Substitutions in an antibody Fv modeled against FK506-binding protein 1A

The target was FK506-binding protein 1A from Neurospora crassa: TIPQLDGLQIEVQQEGQGTRETRRGDNVDVHYKGVLTSGKKFDASYDRGEPLNFTVGQGQVIKGWDEGLLGMKIGEKRKLTIAPHLAYGNRAVGGIIPANSTLIFETELVGIKGVQKGE

The starting design was an antibody Fv: VH: QVQLVQSGAEVKKPGASVKVSCKAFGYSSTVSYMHWVRQAPGQGLEWVGWIAIEDGDTNYAQKFQGRVTMTRDTSISTAYMELSRLRSDDTAVYYCARVDYDFLMFLMSAYWGQGTMVTVSS VL: DIQMTQSPSSVSASVGDRVTIACRASQSISENVNWYQQRPGKAPQLLIYAASKLQSGVPSRFSGSGSGTDFTLTINSLQPEDFATYYCQQDHGLPFTFGGGTKLEIK

Computed backbone of the complex, before any changes:
């Protein structure tokens, strides 16, 4: 199920497996690559060799992630295009992400804690 | 926690170059930048530039452009700042400061080295 | 370049006092202000980032506030170890710039 939210564009790039979808409160492992609209990369979990672990839907990450990563099956890949109000808004980050930036993430759901691939 | 240890004090003559090292100990799970900041005796802090640890991208304050080169060797967790064509007003303590960003969680951390005194005298 | 104007340049205070230090940016910088403490002979240490967020391990007597161009650092119930120089710094745009510092001295 693809969330609908103003300022969030979601493209499914690879289907996941099974019928279990992410929901608020799930502890997940997610690989990602983040780029600016210019194409400049600002972050990638692959550069560190491990996915990001967090609880989805509870404000631990930017809002575009908390909403955009709902309804995913393990192994699913999504491209998220996230408007500033769902990311950093008018706050710049260290000369790396300008104020009012749209962010583009390629994401992959690696796992959900307590859920086997294919469930 | 991250700890930064810098190379020892240097005395140089005008026109020479100096290369200060900054070795990092400890874990970082986020995107890291090594900043260099200097402080002349009795004065405030002045940003020299930064180097992105992951890809080596740099940004230098205009005042130092053409005289400063920042590098890093990720295999030994060490960053370097080289300042050339030294003059007496380059006399300062040079600090490295590692800034780690978590872009997804809006978190920032900063850790400073102990400083390296560079004295430029004729 | 974004200029950071810090005031006062020095302040004398007693243990237990409440101290407020101001920093003004030459343009709007949202909440992109960090505050550093530098004790005599030591490297600076981060106290506050994003105008109001405390670095891990920083005592709760430190607080920051502000947005746009006007920012403050407040120290409640001053302790002996708080006598140091304090710097604001903007990270909104390159080059990063520091305020001129505020030296906090024992009265």
């Amino acid at each position: 199920t693809i969330p609908q939210l103003d300022g969030l564009q979601i493209e499914v790039q690879q289907e996941g497996q099974g019928t279990r979808e992410t929901r608020r409160g799930d502890n997940v492992d997610v690989h990602y690559k983040g780029v600016l609209t210019s194409g400049k990369k600002f972050d990638a979990s692959y550069d560190r060799g491990e996915p990001l672990n967090f609880t989805v839907g509870q404000g631990q990450v930017i809002k575009g992630w908390d909403e955009g990563l709902l309804g995913m099956k393990i192994g699913e890949k999504r491209k998220l295009t996230i408007a500033p109000h769902l990311a950093y808004g008018n706050r710049a980050v260290g000369g790396i992400i300008p104020a009012n930036s749209t962010l583009i993430f390629e994401t992959e759901l690696v796992g959900i804690k307590g859920v086997q691939k294919g469930e | 926690q991250v700890q930064l240890v810098q190379s020892g004090a240097e005395v140089k003559k005008p026109g020479a170059s100096v290369k200060v090292s900054c070795k990092a100990f400890g874990y970082s799970s986020t995107v890291s930048y090594m900043h260099w900041v200097r402080q002349a005796p009795g004065q405030g802090l002045e940003w020299v530039g930064w180097i992105a640890i992951e890809d080596g991208d740099t940004n230098y304050a205009q005042k130092f452009q053409g005289r400063v080169t920042m590098t890093r060797d990720t295999s030994i967790s060490t960053a370097y700042m080289e300042l050339s064509r030294l003059r007496s007003d380059d006399t300062a303590v040079y600090y490295c400061a590692r800034v780690d960003y978590d872009f997804l969680m809006f978190l920032m951390s900063a850790y400073w080295g102990q400083g390296t005194m560079v004295t430029v005298s004729s | 370049d974004i200029q950071m104007t810090q005031s006062p340049s020095s302040v004398s205070a007693s243990v237990g006092d409440r101290v407020t230090i101001a920093c003004r940016a030459s343009q709007s910088i949202s909440e992109n202000v960090n505050w550093y403490q530098q004790r005599p002979g030591k490297a600076p240490q981060l106290l506050i980032y994003a105008a109001s967020k405390l670095q891990s391990g920083v005592p709760s007597r430190f607080s920051g506030s502000g947005s746009g161009t006007d920012f403050t650092l407040t120290i409640n119930s001053l302790q002996p170890e708080d006598f140091a120089t304090y710097y604001c710094q903007q990270d909104h745009g390159l080059p990063f710039t520091f305020g001129g510092g505020t030296k906090l001295e024992i009265k």

The site comprised a hydrophobic pocket lined by target residues Y32, L52, V61, I62, W65 and F105, a charged edge including K40, D43, D47 and R48, and a loop spanning A87 to A99. Binder residues are marked HC (heavy chain) or LC (light chain), and numbering is sequential along each chain. Every complex was modeled, and every binding outcome is a prediction rather than a measurement.

The first trial, LC E31W + LC H92Y, ranked worse than the starting design. The tryptophan lay against target R91 but could not keep the glutamate's salt bridge, while the tyrosine made firmer contact with target A99 than the histidine had. The lost charge pair was a likely cost, although neither substitution was isolated.

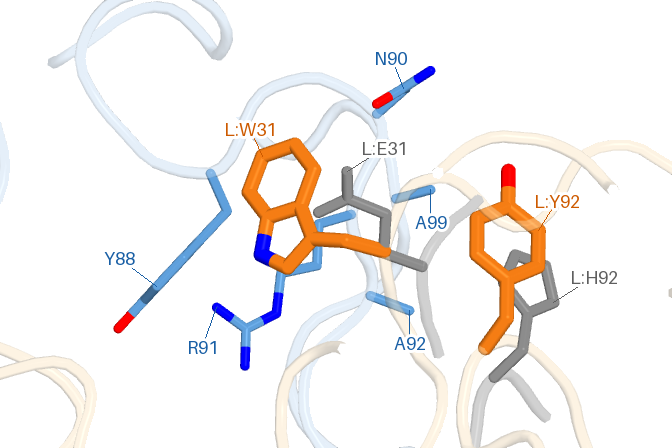
LC E31W + LC H92Y near target R91, A92 and A99, with old side chains gray, new ones orange and target residues blue. Each close-up shows one of several predicted models, with close polar atoms joined by dashes; the text follows the consensus of the predictions, so the two can differ.

HC S109K left the ranking about the same and was not kept. Neither serine nor lysine at this CDR-H3 position made steady contact with the target, though CDR-H1 exchanged some contacts along the charged edge.

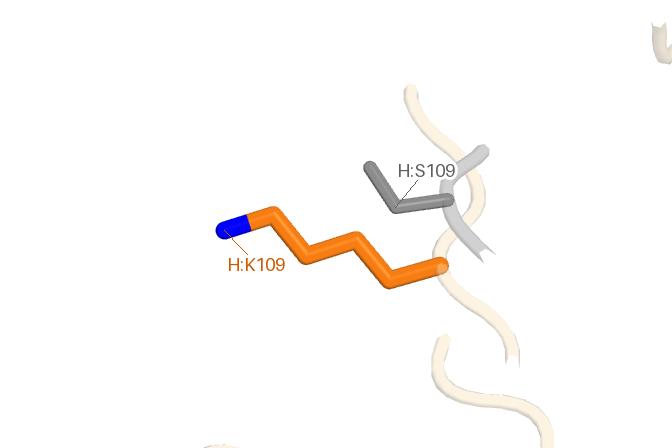
HC S109K, with no target residue close enough to draw.

With HC L104R + LC D91L, the design ranked far worse, and no reliable complex emerged. HC L104 had occupied the pocket and formed a backbone hydrogen bond with target I62, whereas LC D91 had only grazed target G94 and G95. Burying a charge among hydrophobic side chains is costly, making the arginine the likelier cause.

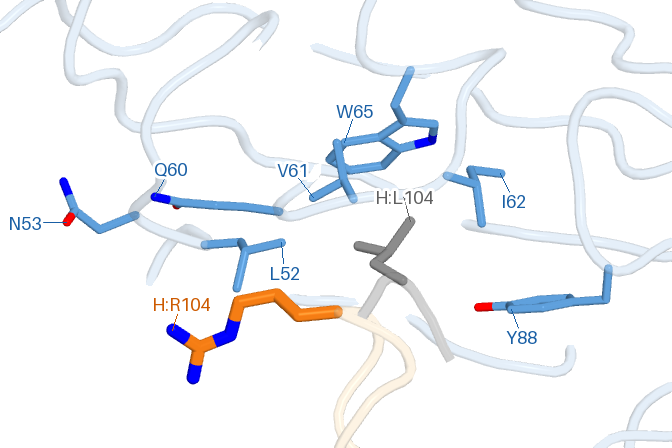
HC L104R among target L52, V61, I62 and W65.

HC S29E ranked worse. The CDR-H1 serine had bonded through its backbone to target R48, but the glutamate only brushed that arginine and formed no salt bridge. Neighboring HC T30 gained hydrogen bonds to target D43 and R48, apparently without compensating.

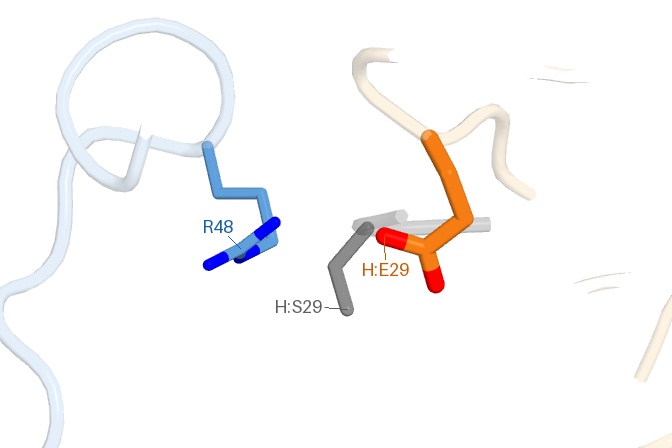
HC S29E beside target R48, with the old binder laid onto the new pose.

A slightly worse ranking followed HC W50N + HC F103V. The valine in CDR-H3 retained contact with target F42, D43 and I97 and the backbone bond to Y88, but no longer reached V93 or I96. The asparagine in CDR-H2 gave up only a marginal contact with target G94. A smaller hydrophobic residue thus seemed able to do much of the phenylalanine's work.

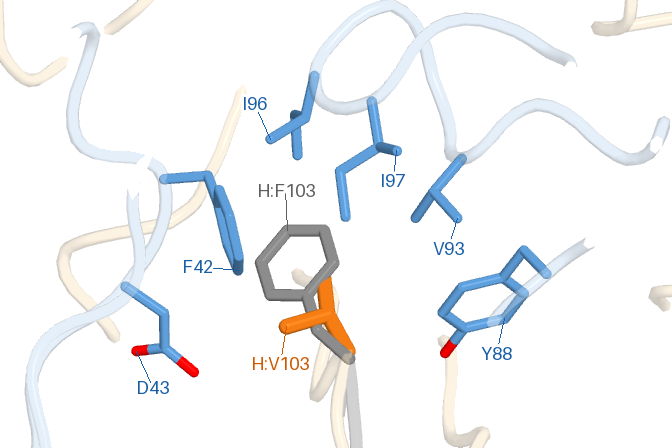
HC F103V among target F42, D43, V93, I96 and I97.

HC T30L + HC E54Y ranked worse. The leucine settled against target R48, and the tyrosine removed a negative charge near target D47 while bonding to K41. Elsewhere, however, the backbone bonds from HC S29 to target R48 and from HC L104 to target I62 disappeared, which may have outweighed the local gains.

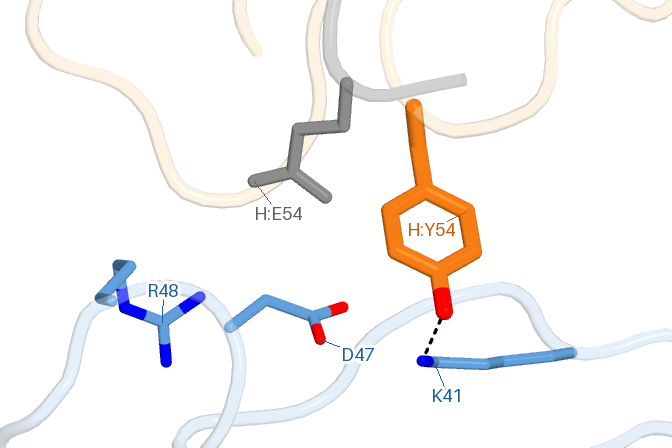
HC E54Y near target K41, D47 and R48.

The next trial, HC F106K + LC N32L, ranked far worse and left the binder's placement uncertain. The phenylalanine had rested against target I62 and Y88, and the asparagine had bonded to the backbone of target A92. Either a charge on that nonpolar patch or the loss of the bonding amide could have been responsible.

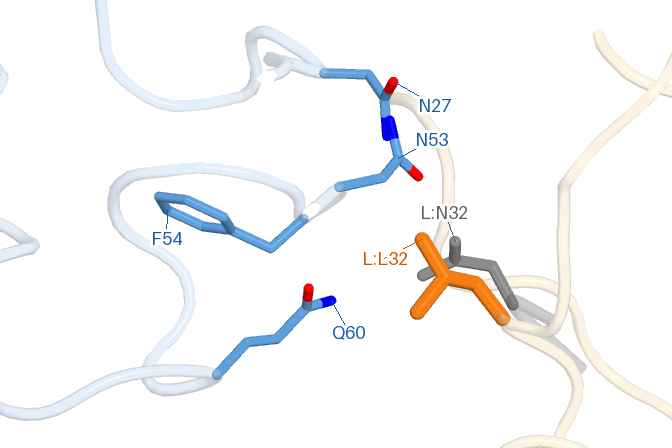
LC N32L near target N27, N53, F54 and Q60, with the old binder laid onto the new pose.

HC S29R + LC G93R ranked about level with the running best and was set aside. HC R29 traded the backbone bond to target R48 for a close approach of like charges, and LC R93 made no steady contact. New contacts from HC W50 to target G94 and G95 may have offset the repulsion.

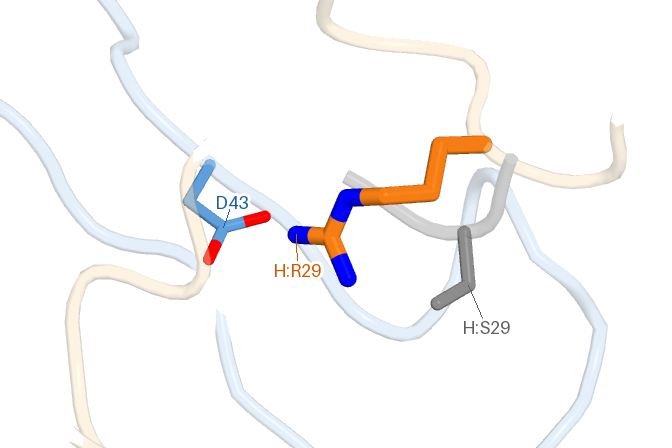
HC S29R near target D43, with the old binder laid onto the new pose.

Combining HC V31H + HC F103Q gave a far worse ranking and no dependable structure. The valine had contacted target D43, and the phenylalanine had spanned target F42, V93, I96 and I97. Polar glutamine was presumably a poor match for that hydrophobic surface.

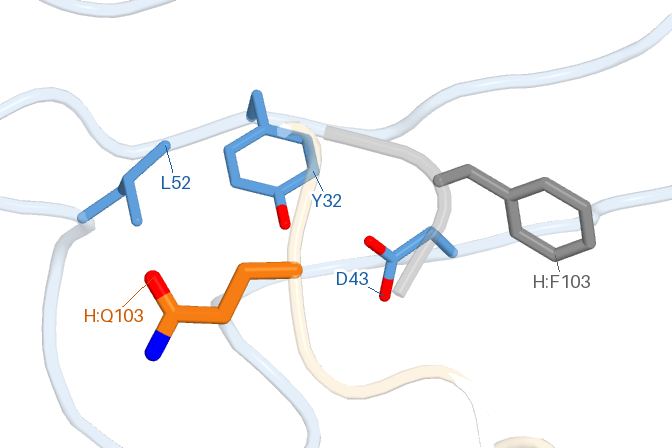
HC F103Q near target Y32, D43 and L52, with the old binder laid onto the new pose.

HC V31G + LC F96H ranked worse. Lacking a side chain, the glycine lost the valine's contact with target D43, while the histidine in CDR-L3 reached target G94 but no longer G95. Both substitutions reduced nonpolar surface, and HC L104 also lost its backbone bond to target I62, so no single cause stood out.

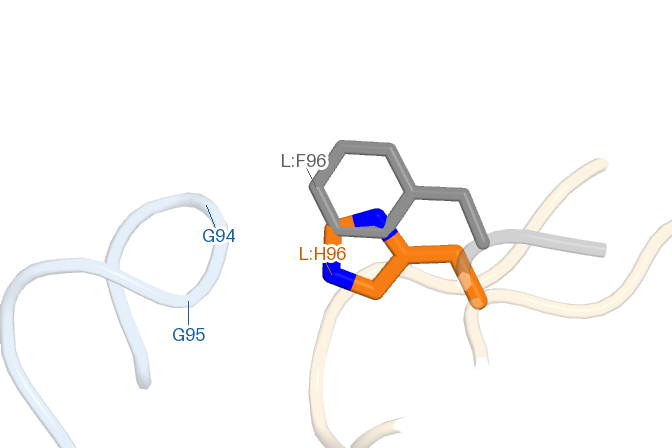
LC F96H beside target G94 and G95.

On its own, HC V31H ranked worse. The histidine added hydrogen bonds to target D43 and the F42 backbone, but HC S29, HC Y101 and HC L104 lost contacts, perhaps in accommodating the ring. The decline was smaller than with HC V31H + HC F103Q, implicating the glutamine in that larger loss.

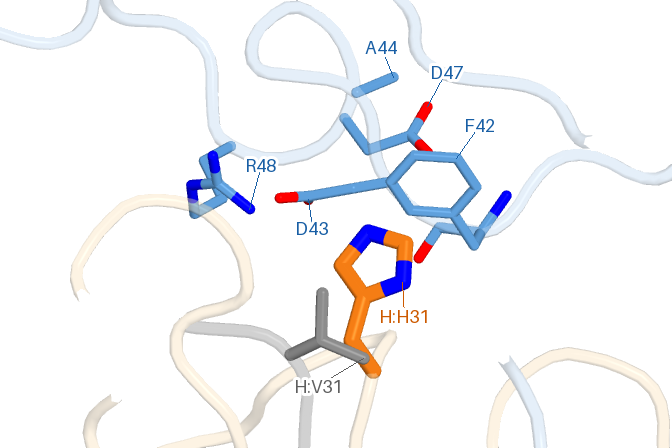
HC V31H near target F42, D43 and D47.

HC L107I + LC H92Y ranked better and became the running best. The tyrosine again lay against target A99, which the histidine had scarcely reached, while neither residue at HC 107 held a steady contact. The larger ring may have suited the loop, but an indirect effect of the isoleucine could not be excluded.

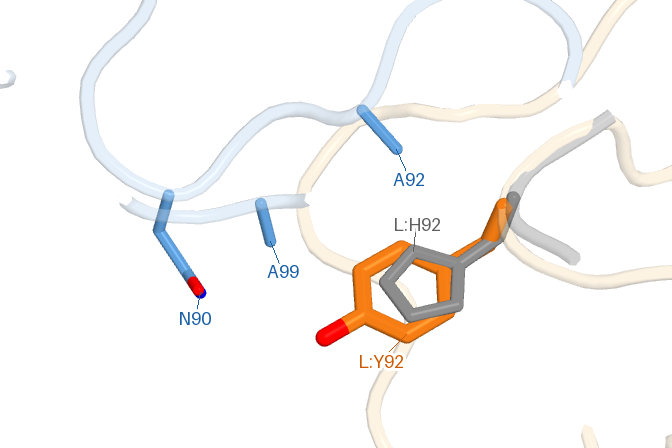
LC H92Y near target N90, A92 and A99.

On this new background, HC E54S + HC D100E made little difference to the ranking and was not retained. The serine removed the like charge near target D47, and HC 100 remained without a steady partner. That repulsion therefore appeared to be a minor burden at most.

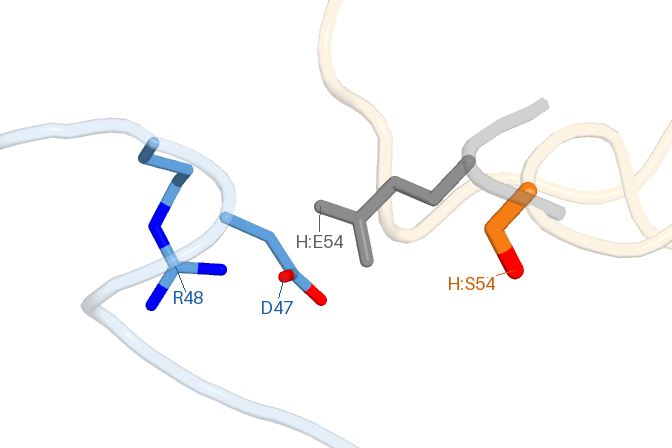
HC E54S near target D47 and R48.

LC N32Y + LC A50W ranked far worse, and the complex could not be modeled with confidence. The asparagine had fitted against target A92 and bonded to its backbone, with the alanine just reaching target R91. Two bulky rings may have crowded this loop. As with LC N32L, the amide was also lost.

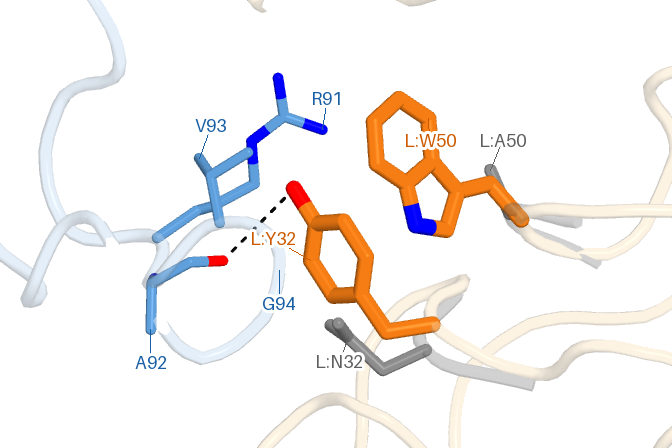
LC N32Y + LC A50W near target R91 to G94, with the old binder laid onto the new pose.

The single substitution HC M105Q ranked slightly better and was carried forward. The methionine had contacted target L52, F54 and V61, whereas the glutamine only skimmed Q60 and V61. The pocket rim seemed to tolerate a polar residue, but the contacts did not explain the gain.

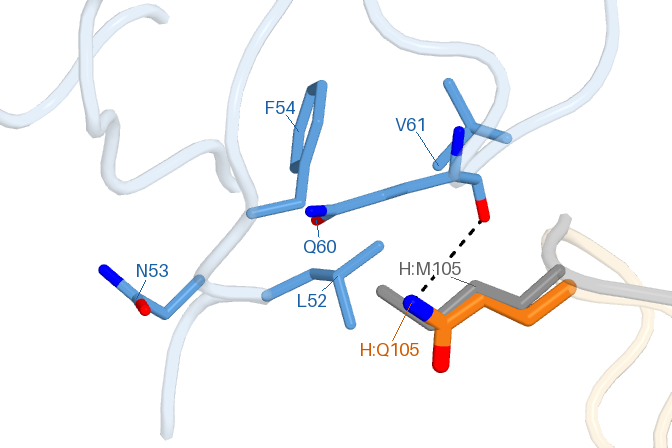
HC M105Q near target L52, F54, Q60 and V61.

Adding HC T30L + HC S109K produced a design that ranked far better and became the running best. Like the threonine, the leucine only grazed target R48, and the lysine had no steady contact. LC D91 gained a backbone bond to target G94, while HC Y101 and LC F96 lost contacts on the same loop. These shifts hardly explained so large a gain. Since HC S109K alone had been neutral and HC T30L had ranked worse alongside HC E54Y, the benefit may have depended on the pairing or the background.

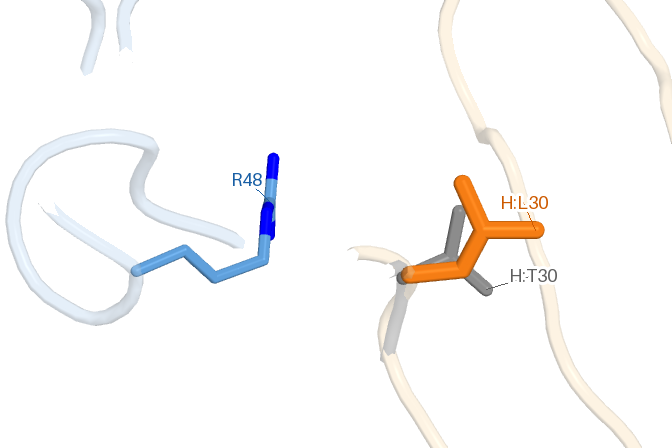
HC T30L beside target R48.

HC D102I ranked far worse. The aspartate had made only faint contact with target L52 and Y88, and the isoleucine merely brushed L52. Yet the backbone bonds to target R48 and G94 were lost, as was the contact of HC L104 with target V61. The aspartate may have helped shape CDR-H3.

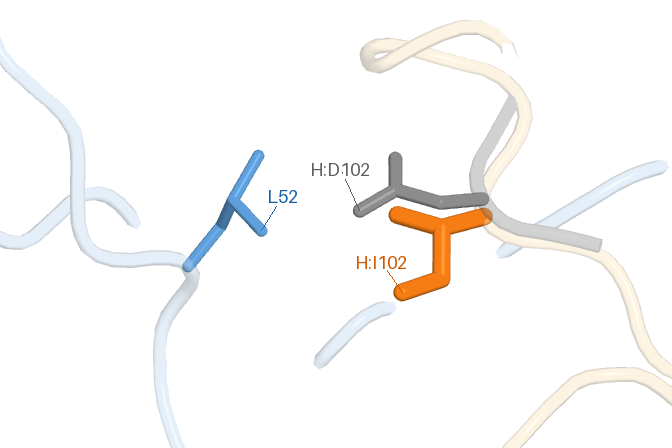
HC D102I beside target L52.

The ranking for HC F103H + LC E31I was far worse, with no trustworthy arrangement of the chains. The substitutions put a more polar ring where phenylalanine had met target F42, I96 and I97, and removed the charge that had paired with target R91. Either could have contributed.

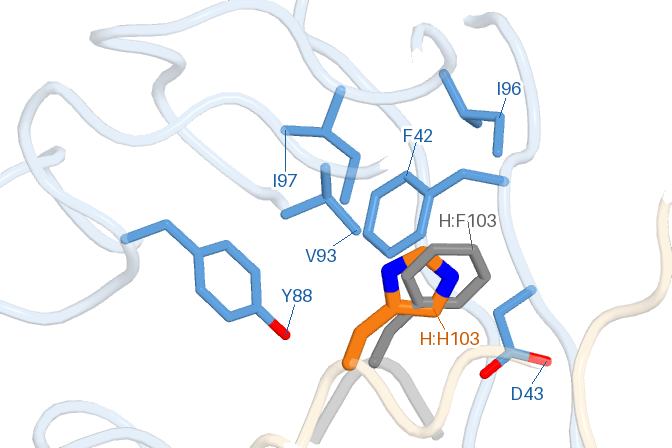
HC F103H among target F42, Y88, I96 and I97.

The best design overall carried HC T30L + HC M105Q + HC L107I + HC S109K + LC H92Y, ranked far better than the start, and had a confidently predicted interface: VH: QVQLVQSGAEVKKPGASVKVSCKAFGYSSLVSYMHWVRQAPGQGLEWVGWIAIEDGDTNYAQKFQGRVTMTRDTSISTAYMELSRLRSDDTAVYYCARVDYDFLQFIMKAYWGQGTMVTVSS VL: DIQMTQSPSSVSASVGDRVTIACRASQSISENVNWYQQRPGKAPQLLIYAASKLQSGVPSRFSGSGSGTDFTLTINSLQPEDFATYYCQQDYGLPFTFGGGTKLEIK

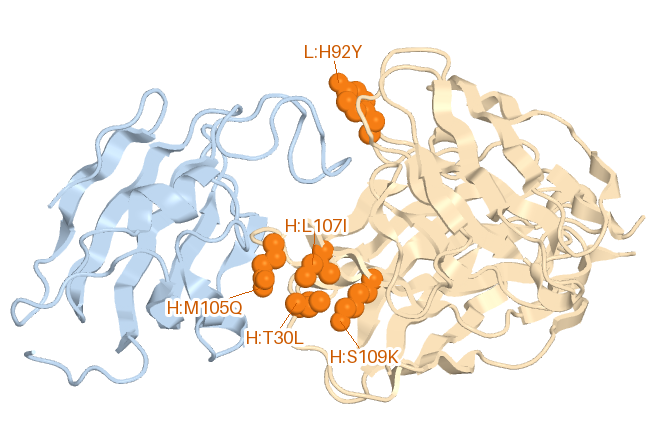
The final complex, with the target pale blue, the binder pale orange and side chains differing from the start as orange spheres.

For this target, the predictions favored a hydrophobic CDR-H3 core: HC L104 in the pocket, HC F103 across target F42, I96 and I97, and HC F106 against target I62 and Y88, supported by backbone bonds to those last two residues. Along the target loop, they favored an acid at LC 31 facing target R91, a compact hydrogen-bonding residue at LC 32 and tyrosine at LC 92, although most of this evidence came from paired substitutions. Serine at HC 29 and valine at HC 31 suited the charged edge.

Positions with little contact also mattered: the predictions favored keeping HC D102, pairing HC L30 with HC K109 and, slightly, placing glutamine at HC 105. They disfavored designs with charged or polar residues at HC 103, 104 or 106, bulky rings at LC 32 and 50, or new peripheral contacts gained at the expense of those in the pocket.